# Editing a minibinder against a CBS domain-containing protein

The target is a CBS domain-containing protein from a Caldilineaceae bacterium.

Target sequence: MLVKEYMTSPAATISSKIGIQAGLKMMKEGKFRRLPVVDDRGKLVGIVSERDLLHASPSQATSLSIWELNYLLSKVQIAEIMTKNVMVARPEASLESAASVMLDNKIGGLPVVDADNKVIGIITESDIFKAFLGRHKTRSDMDVFMVKQ

Starting minibinder: SSNEEIWSELVELYREVKEEGDPEGSLEVIVLMIKVQDGDGDDESNRIMLILLDILKEMFPDDPEIQRILNRLIRMVRSR

Predicted structure:
């Protein structure tokens, strides 16, 4: 079982050049918890989480006004707070190897990149779980899983 | 806690399944380990884990060590 067979494609990504405030809005509206960060050519340059963006924001307990906070957040780009050393998967990698990387690093998903380092997809623990159930399904197992979803 | 006990059994299970040379079985154990890291013993997580454990029992019907570990894991998951 290969990553390219079960990955989500195209991947949702976020530009390294947008500000923290715009990034938070995008992630909240799209319900993304983590996104690959890309440059203008679609090449992977980092990864961010909603929590990373919230931690870069001043707390509500700060003495700053709302627009002082918005001004400070507008000066900080995603590139400045993103994780730069990103664990990735190759499309030809096995699902086991991708799952092992997720396990060892306590992460729920990996960007899938091509030979040019362009983000072509994302593989998640949820994708791997569904792939396994699809190969080993019995009627009762699939009925239970589908009802809960 | 019970998650630490389940984790220890999953590590032993992974070793045994890996020695059998079954990459599909190894993948399933890794998925179980990810579920333990991510979950707090909620009903949905437990049901998913029990499904995966039952599949593993069918994949290794003639391995008494794997069966013994799987039976322990099933009891632990049912009790949390």
């Amino acid at each position: 079982m290969l990553v390219k067979e079960y990955m989500t494609s195209p991947a949702a990504t976020i530009s390294s050049k947008i500000g923290i405030q715009a990034g938070l809005k995008m992630m909240k509206e799209g319900k993304f918890r983590r996104l690959p960060v890309v440059d203008d050519r679609g090449k992977l340059v980092g990864i961010v989480s909603e929590r990373d963006l919230l931690h870069a924001s001043p707390s509500q307990a700060t003495s700053l006004s709302i627009w002082e906070l918005n001004y400070l957040l507008s000066k900080v780009q995603i590139a400045e707070i993103m994780t730069k050393n990103v664990m990735v998967a190759r499309p030809e990698a096995s699902l086991e190897s991708a799952a092992s990387v997720m396990l060892d690093n306590k992460i729920g998903g990996l960007p899938v990149v091509d030979a040019d380092n362009k983000v072509i997809g994302i593989i998640t623990e949820s994708d791997i779980f569904k792939a396994f159930l699809g190969r080993h399904k019995t009627r009762s197992d699939m009925d239970v899983f589908m009802v809960k979803q | 806690s019970s998650n630490e006990e389940i984790w220890s059994e999953l590590v032993e299970l992974y070793r045994e399944v890996k020695e059998e040379g079954d990459p599909e079985g190894s993948l399933e154990v890794i998925v179980l380990m990810i579920k333990v890291q991510d979950g707090d013993g909620d009903d949905e997580s437990n049901r998913i884990m029990l499904i995966l454990l039952d599949i593993l029992k069918e994949m290794f019907p003639d391995d008494p060590e794997i069966q013994r570990i799987l039976n322990r894991l099933i009891r632990m998951v049912r009790s949390r």

Every structure and binding effect described here was predicted by computation, and none was measured.

## The binder's second and third helices

The first design changed methionine 33 to lysine, in the binder's second helix. The starting sequence served as the reference, the best design so far, but it could not be placed reliably on the target, so Met33 had no identifiable partners. The edit was expected to reduce affinity. The binding position remained uncertain, leaving no contacts to explain the loss.

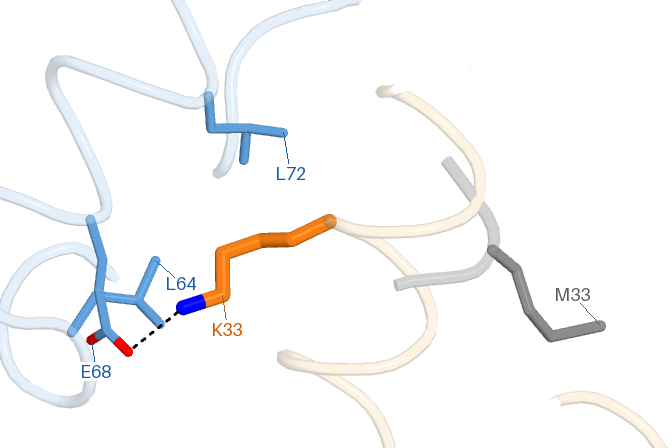
Methionine 33 to lysine near target Leu64, Glu68 and Leu72, with the old binder overlaid on the new pose, the old side chain in gray, the new one in orange and target residues in blue. These views use one predicted model apiece and draw its polar contacts as dashes; the text goes by what most predictions agree on, which may be fewer bonds.

The next design changed serine 26 to lysine, early in the same helix, where the serine's contacts were likewise unknown. Predicted affinity stayed about the same. The long, positively charged side chain did not settle the binder in any one place, and the edit was not kept.

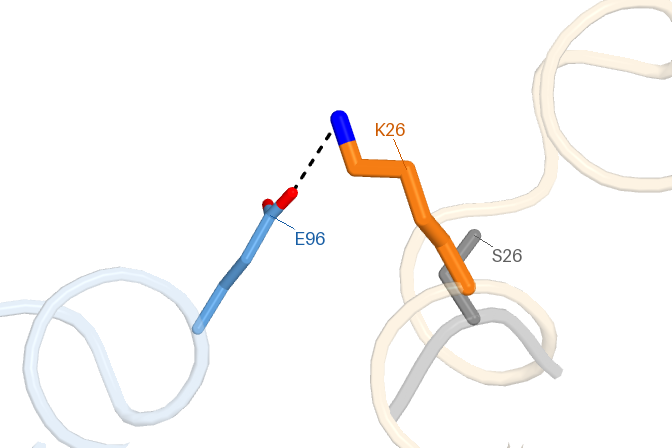
Serine 26 to lysine, shown with target Glu96.

In the third helix, an edit took isoleucine 55 to tyrosine, again at a position with no established partners. This design was expected to bind about as well as the reference. With the larger aromatic side chain the placement was still unresolved, and the starting sequence remained the reference.

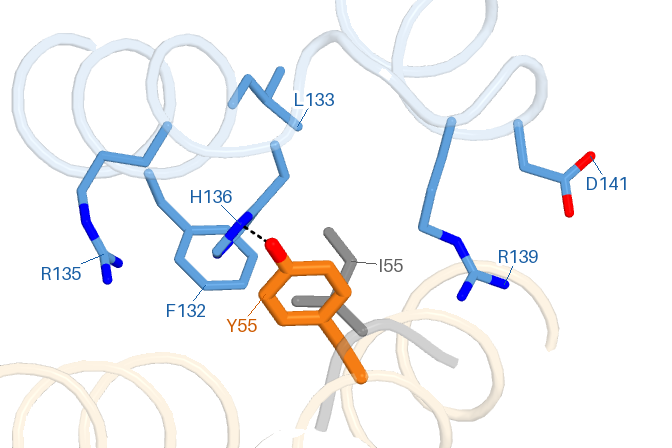
Isoleucine 55 to tyrosine, with target residues including Phe132, Leu133, Arg135 and His136.

Another edit in that helix, glutamate 44 to lysine, reversed the charge of a residue whose contacts could not be assigned. The result was expected to be a weaker binder and was set aside. No dependable complex emerged to show why. Near the start of a helix, a negative charge generally suits the helix dipole better than a positive one, so the cost may have arisen within the binder.

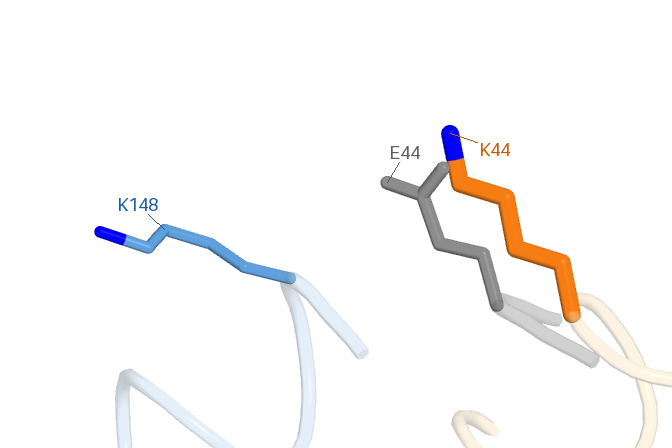
Glutamate 44 to lysine, shown with target Lys148.

Back in the second helix, a design changed isoleucine 34 to asparagine, with the isoleucine's partners also undefined. A reduction in affinity was expected, and the reference stood. The binder still had no clear position on the target, but asparagine is polar and a poor helix former, and either property could have contributed.

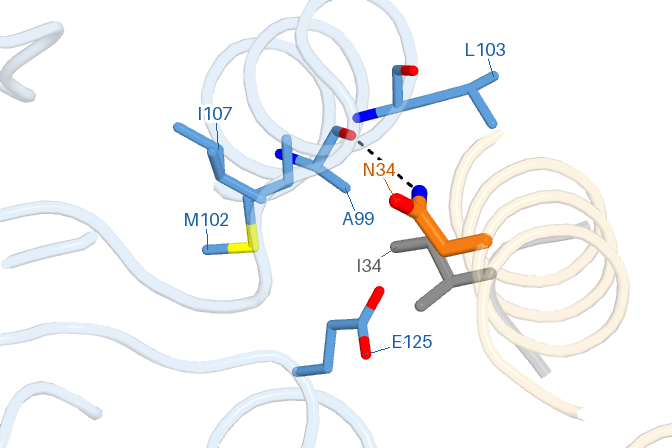
Isoleucine 34 to asparagine, with target residues including Ala99, Met102, Leu103 and Glu125.

The following design combined proline 23 to serine with serine 26 to lysine, both near the start of the second helix and neither with known contacts beforehand. Together they were expected to enhance affinity, and this design became the reference. The binder now took a well-defined position, in which its Lys26 formed a salt bridge with target Glu96, while its Ser23 made no lasting contact with the target.

Lys26 alone had made no difference, so the gain apparently required Ser23. Removing the rigid proline may have let the start of the helix adjust and bring the lysine to its partner. Ser23 was never tried alone, so whether it needed the lysine stayed open.

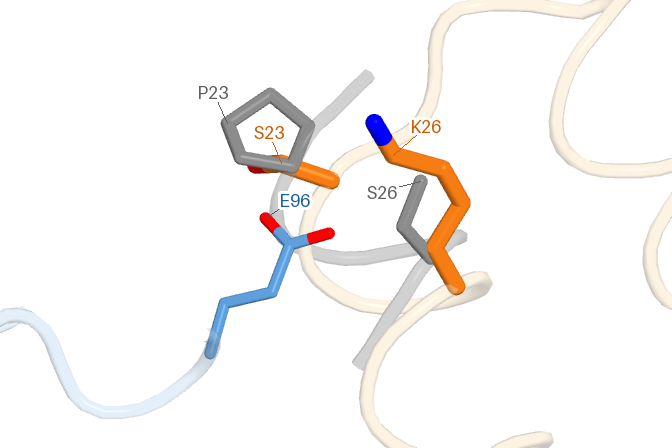
Proline 23 to serine and serine 26 to lysine, shown with target Glu96.

## The target surface around Leu103 and Phe132

At the far end of the binder's second helix, the next edit was glutamine 37 to arginine. Gln37 had rested against target Leu103 and made a hydrogen bond to its backbone. The edit was expected to reduce affinity sharply and was dropped. The binder lost its defined position. Arginine probably could not reproduce the geometry of the shorter, neutral amide, and its charge may have been unwelcome near target Lys106.

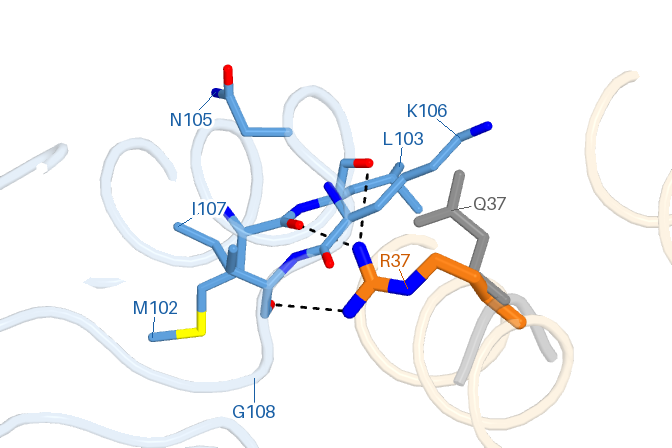
Glutamine 37 to arginine, with target residues including Met102, Leu103, Asn105 and Lys106.

One design then changed glutamate 28 to alanine, in the second helix, where the glutamate had lain against target Phe132. It was expected to be a much stronger binder and took over as the reference. Ala28 still touched Phe132, and farther along the helix the binder's Gln37 gained a contact with target Lys106. Holding a carboxylate against a nonpolar ring costs it some of its surrounding water. Alanine likely removed that penalty, while being small enough to let the helix sit close.

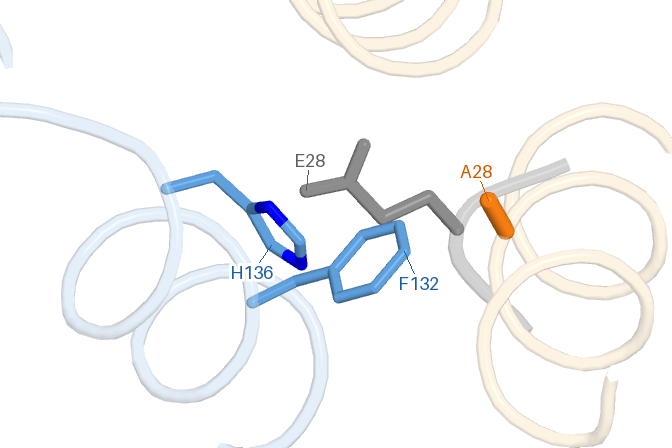
Glutamate 28 to alanine, shown with target Phe132 and His136.

The next design paired isoleucine 34 to asparagine with isoleucine 55 to lysine. In the reference, the binder's Ile34 touched target Ala99, Leu103 and Glu125, and its Ile55 leaned on target His136. A large drop in affinity was expected, and neither edit was kept. The complex could no longer be modelled with confidence, plausibly because polar groups had replaced nonpolar packing on both helices. Asn34 had already been unfavorable in the starting sequence, but the share of each edit here could not be separated.

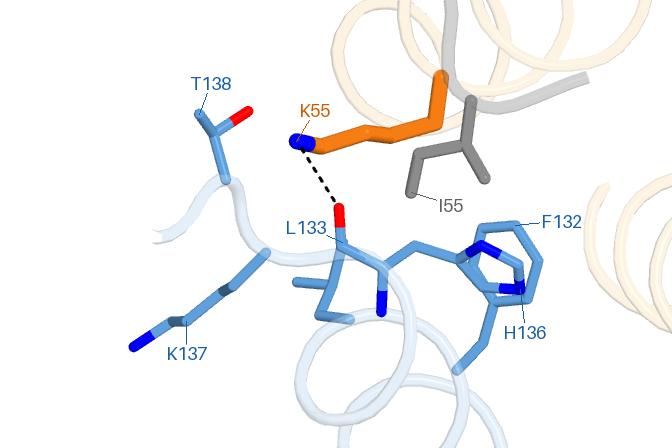
Isoleucine 55 to lysine, with target residues including Phe132, Leu133, His136 and Lys137.

Isoleucine 30 to arginine and methionine 59 to arginine were also tried together. Ile30, in the binder's second helix, had covered target Ala99 and Leu103, while Met59, in the third, had met target Phe132 and His136. This design was expected to be a far weaker binder, so the reference was unchanged. Its placement on the target became uncertain. Both edits brought a large charged group to a mostly nonpolar surface, and either or both could have been responsible.

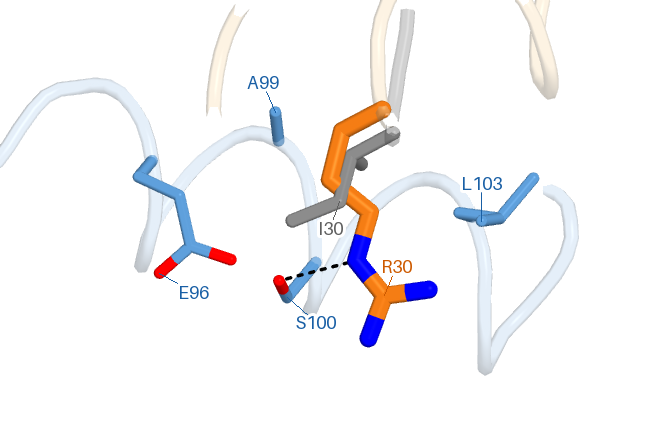
Isoleucine 30 to arginine, shown with target Glu96, Ala99, Ser100 and Leu103.

Two neighboring turns of the second helix were edited next, with leucine 27 to valine and valine 31 to tyrosine. Leu27 had nestled against target Leu95 and Ile128, whereas Val31 only grazed Ile128. The pair was expected to leave affinity essentially unchanged and was not carried forward.

Val27 touched target Leu95, Glu96 and Phe132, and Tyr31 reached target Glu125, Ile128 and Phe129. Elsewhere on the binder, Tyr14 gained a hydrogen bond to Glu96 and Glu24 met His136, but Lys35 lost its salt bridge with Glu125. Gains and losses may have cancelled, which illustrated that a longer list of contacts need not raise predicted affinity.

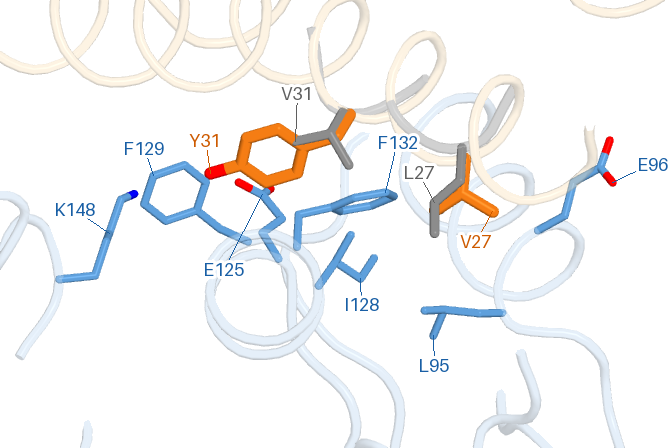
Leucine 27 to valine and valine 31 to tyrosine, with target residues including Leu95, Glu96, Glu125, Ile128, Phe129 and Phe132.

## The target's aromatic patch and the edges of the interface

In the binder's third helix, a design combined leucine 52 to glutamine with glutamate 58 to tyrosine. Leu52 had sat against target Phe129 and Phe132, and Glu58 had no consistent partner on the target. The edits were expected to reduce affinity greatly and were discarded. Gln52 still touched both phenylalanines, and Tyr58 picked up target Arg139 and Asp141. A polar amide was probably a poor substitute for leucine against those rings, although the tyrosine could not be ruled out as a cause.

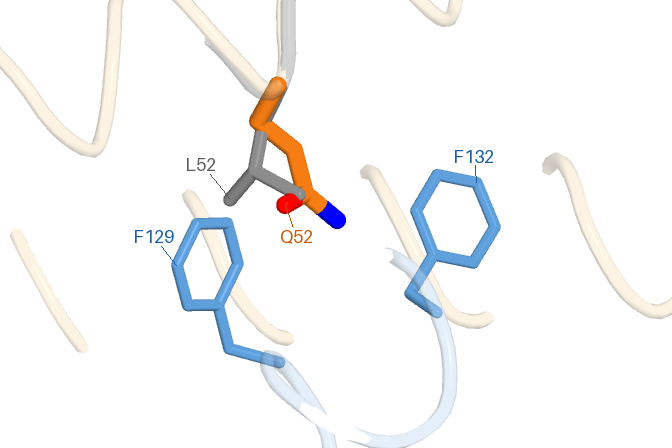
Leucine 52 to glutamine, with the old binder overlaid on the new pose and target Phe129 and Phe132 shown.

The binder's position 28 was revisited with alanine 28 to isoleucine, enlarging a side chain that touched target Phe132. A much weaker binder was expected, and alanine stayed. Ile28 kept the contact and the binder's Leu27 also reached Phe132, but its Leu52 lost that ring and its Gln37 lost target Lys106. The branched side chain may have acted as a wedge that shifted the binder. Since alanine outperformed both glutamate and isoleucine, small size seemed to matter here, and nonpolar character alone was not enough.

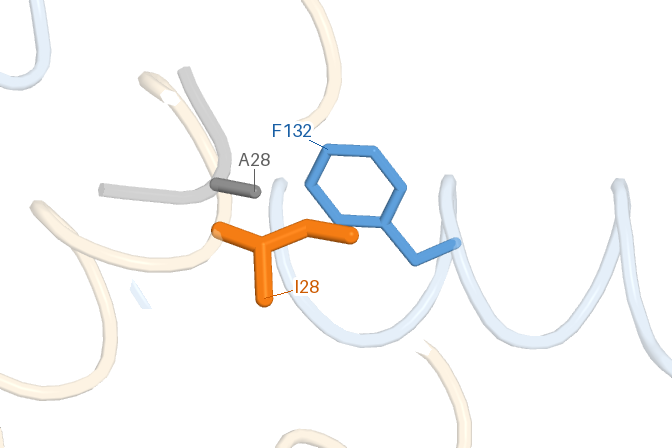
Alanine 28 to isoleucine, shown with target Phe132.

The next edit, glutamate 44 to glutamine, neutralized a third-helix residue that had no regular contact with the target. No appreciable change in affinity was expected, and the reference was retained. Gln44 just brushed target Lys148 and Gln149, while the binder's Gln37 lost its contact with target Lys106. Position 44 appeared peripheral: removing its charge was tolerated here, although reversing it had been unfavorable in the starting sequence.

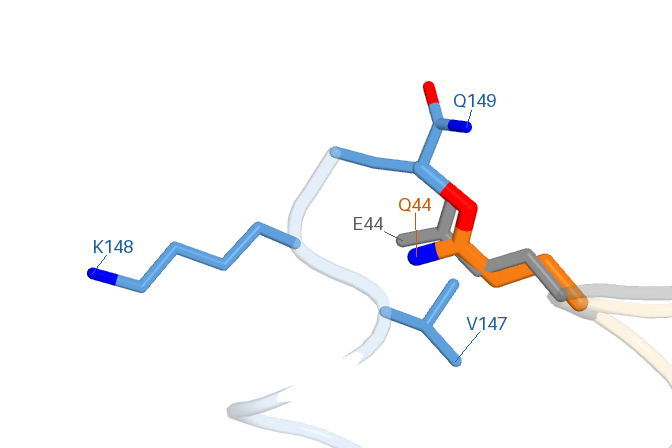
Glutamate 44 to glutamine, shown with target Val147, Lys148 and Gln149.

A further design changed leucine 27 to aspartate, at the second-helix position that contacted target Leu95 and Ile128. Affinity was expected to fall steeply, and the edit was rejected. The binder no longer had a reliable position. Aspartate would have put a negative charge into a nonpolar patch beside target Glu96. Valine had been tolerated here alongside Tyr31, so the trouble probably lay more with polarity and charge than with the shorter side chain.

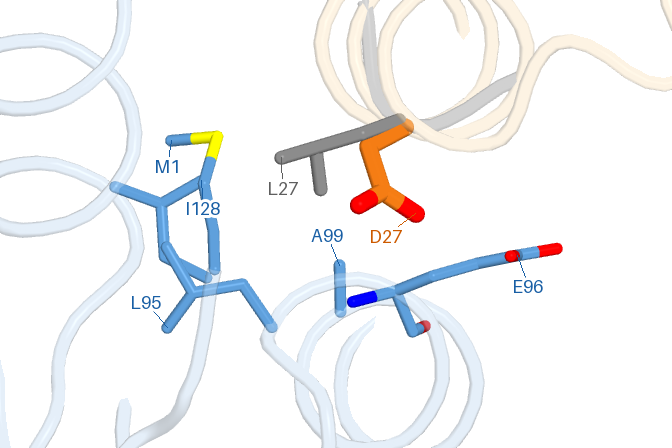
Leucine 27 to aspartate, with the variant overlaid on the earlier design's pose and target Met1, Leu95, Glu96, Ala99 and Ile128 shown.

One turn along, an edit took valine 31 to leucine, where the valine made only glancing contact with target Ile128. This was expected to enhance affinity, and the design became the reference. Leu31 fitted against target Ile128, Phe129 and Phe132. The binder's Leu27 gained Phe132, and its Lys35 moved against Phe129 while giving up the salt bridge with Glu125.

Leucine likely filled a nonpolar space that valine was too short to occupy. Tyrosine had also reached into this region without a net benefit, but it was bulkier, carried a hydroxyl and came with Val27, so the comparison was not a clean one.

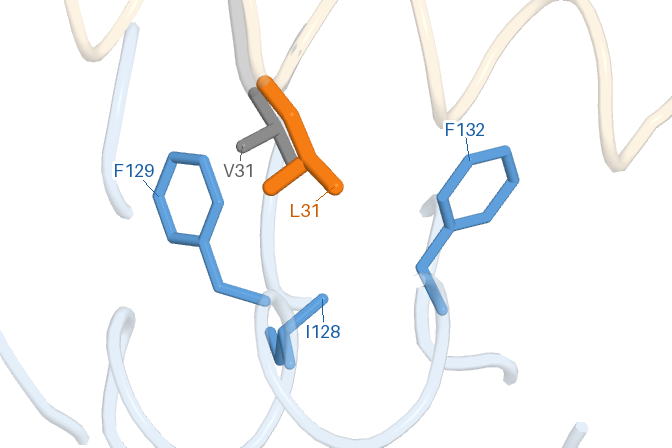
Valine 31 to leucine, shown with target Ile128, Phe129 and Phe132.

In the loop between the binder's second and third helices, a design changed aspartate 40 to valine. Asp40 had made no persistent contact with the target. The edit was expected to reduce affinity markedly and was not adopted. The binding position became uncertain, which the target contacts did not explain. Aspartate often stabilizes turns, and valine may have disturbed the loop that holds the helices in place.

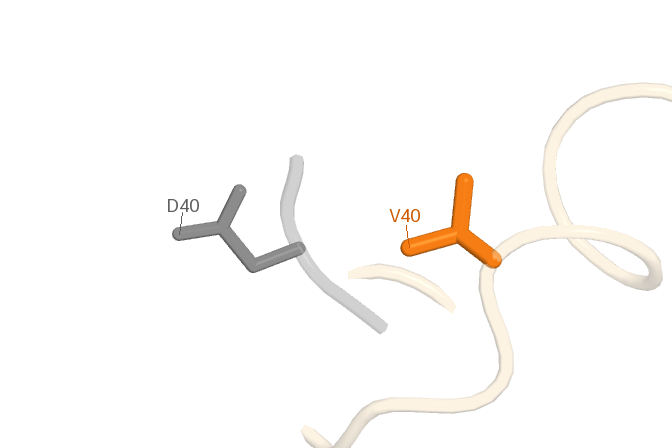
Aspartate 40 to valine, with the variant overlaid on the earlier design's pose and no target residue close enough to be drawn.

## The whole interface

The best design carried proline 23 to serine, serine 26 to lysine, glutamate 28 to alanine and valine 31 to leucine. It was expected to be a much stronger binder than the starting sequence, and its interface was modelled with confidence.

Final minibinder: SSNEEIWSELVELYREVKEEGDSEGKLAVILLMIKVQDGDGDDESNRIMLILLDILKEMFPDDPEIQRILNRLIRMVRSR

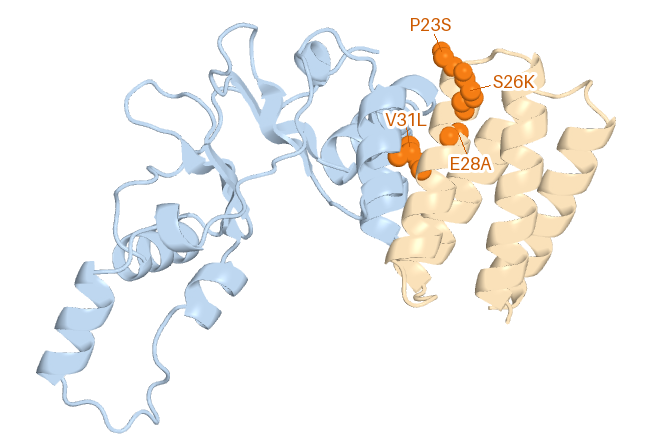
The whole final complex, with the target in pale blue, the binder in pale orange and the side chains that differ from the start as orange spheres.

The predictions favored a binder that laid a nonpolar helix face across target Leu95, Ala99, Leu103, Ile128, Phe129 and Phe132. The binder's Leu27, Ile30, Leu31 and Ile34 formed the center of that face. Leucine gave useful reach at position 31, while position 28, against Phe132, did best with a small alanine. The binder's Trp7 and Met33 added cover over Leu103, and its Ile48, Leu52 and Ile55 extended the packing across Phe129, Phe132 and His136.

At the rim, the predictions favored specific polar partners: binder Lys26 for target Glu96, in combination with Ser23, and the neutral Gln37 for the backbone of target Leu103. The binder's Glu24, never edited, paired with target Arg135 and His136. The predictions argued against charged or polar side chains in the nonpolar center, bulk at position 28, arginine at position 37 and valine in place of the loop's Asp40.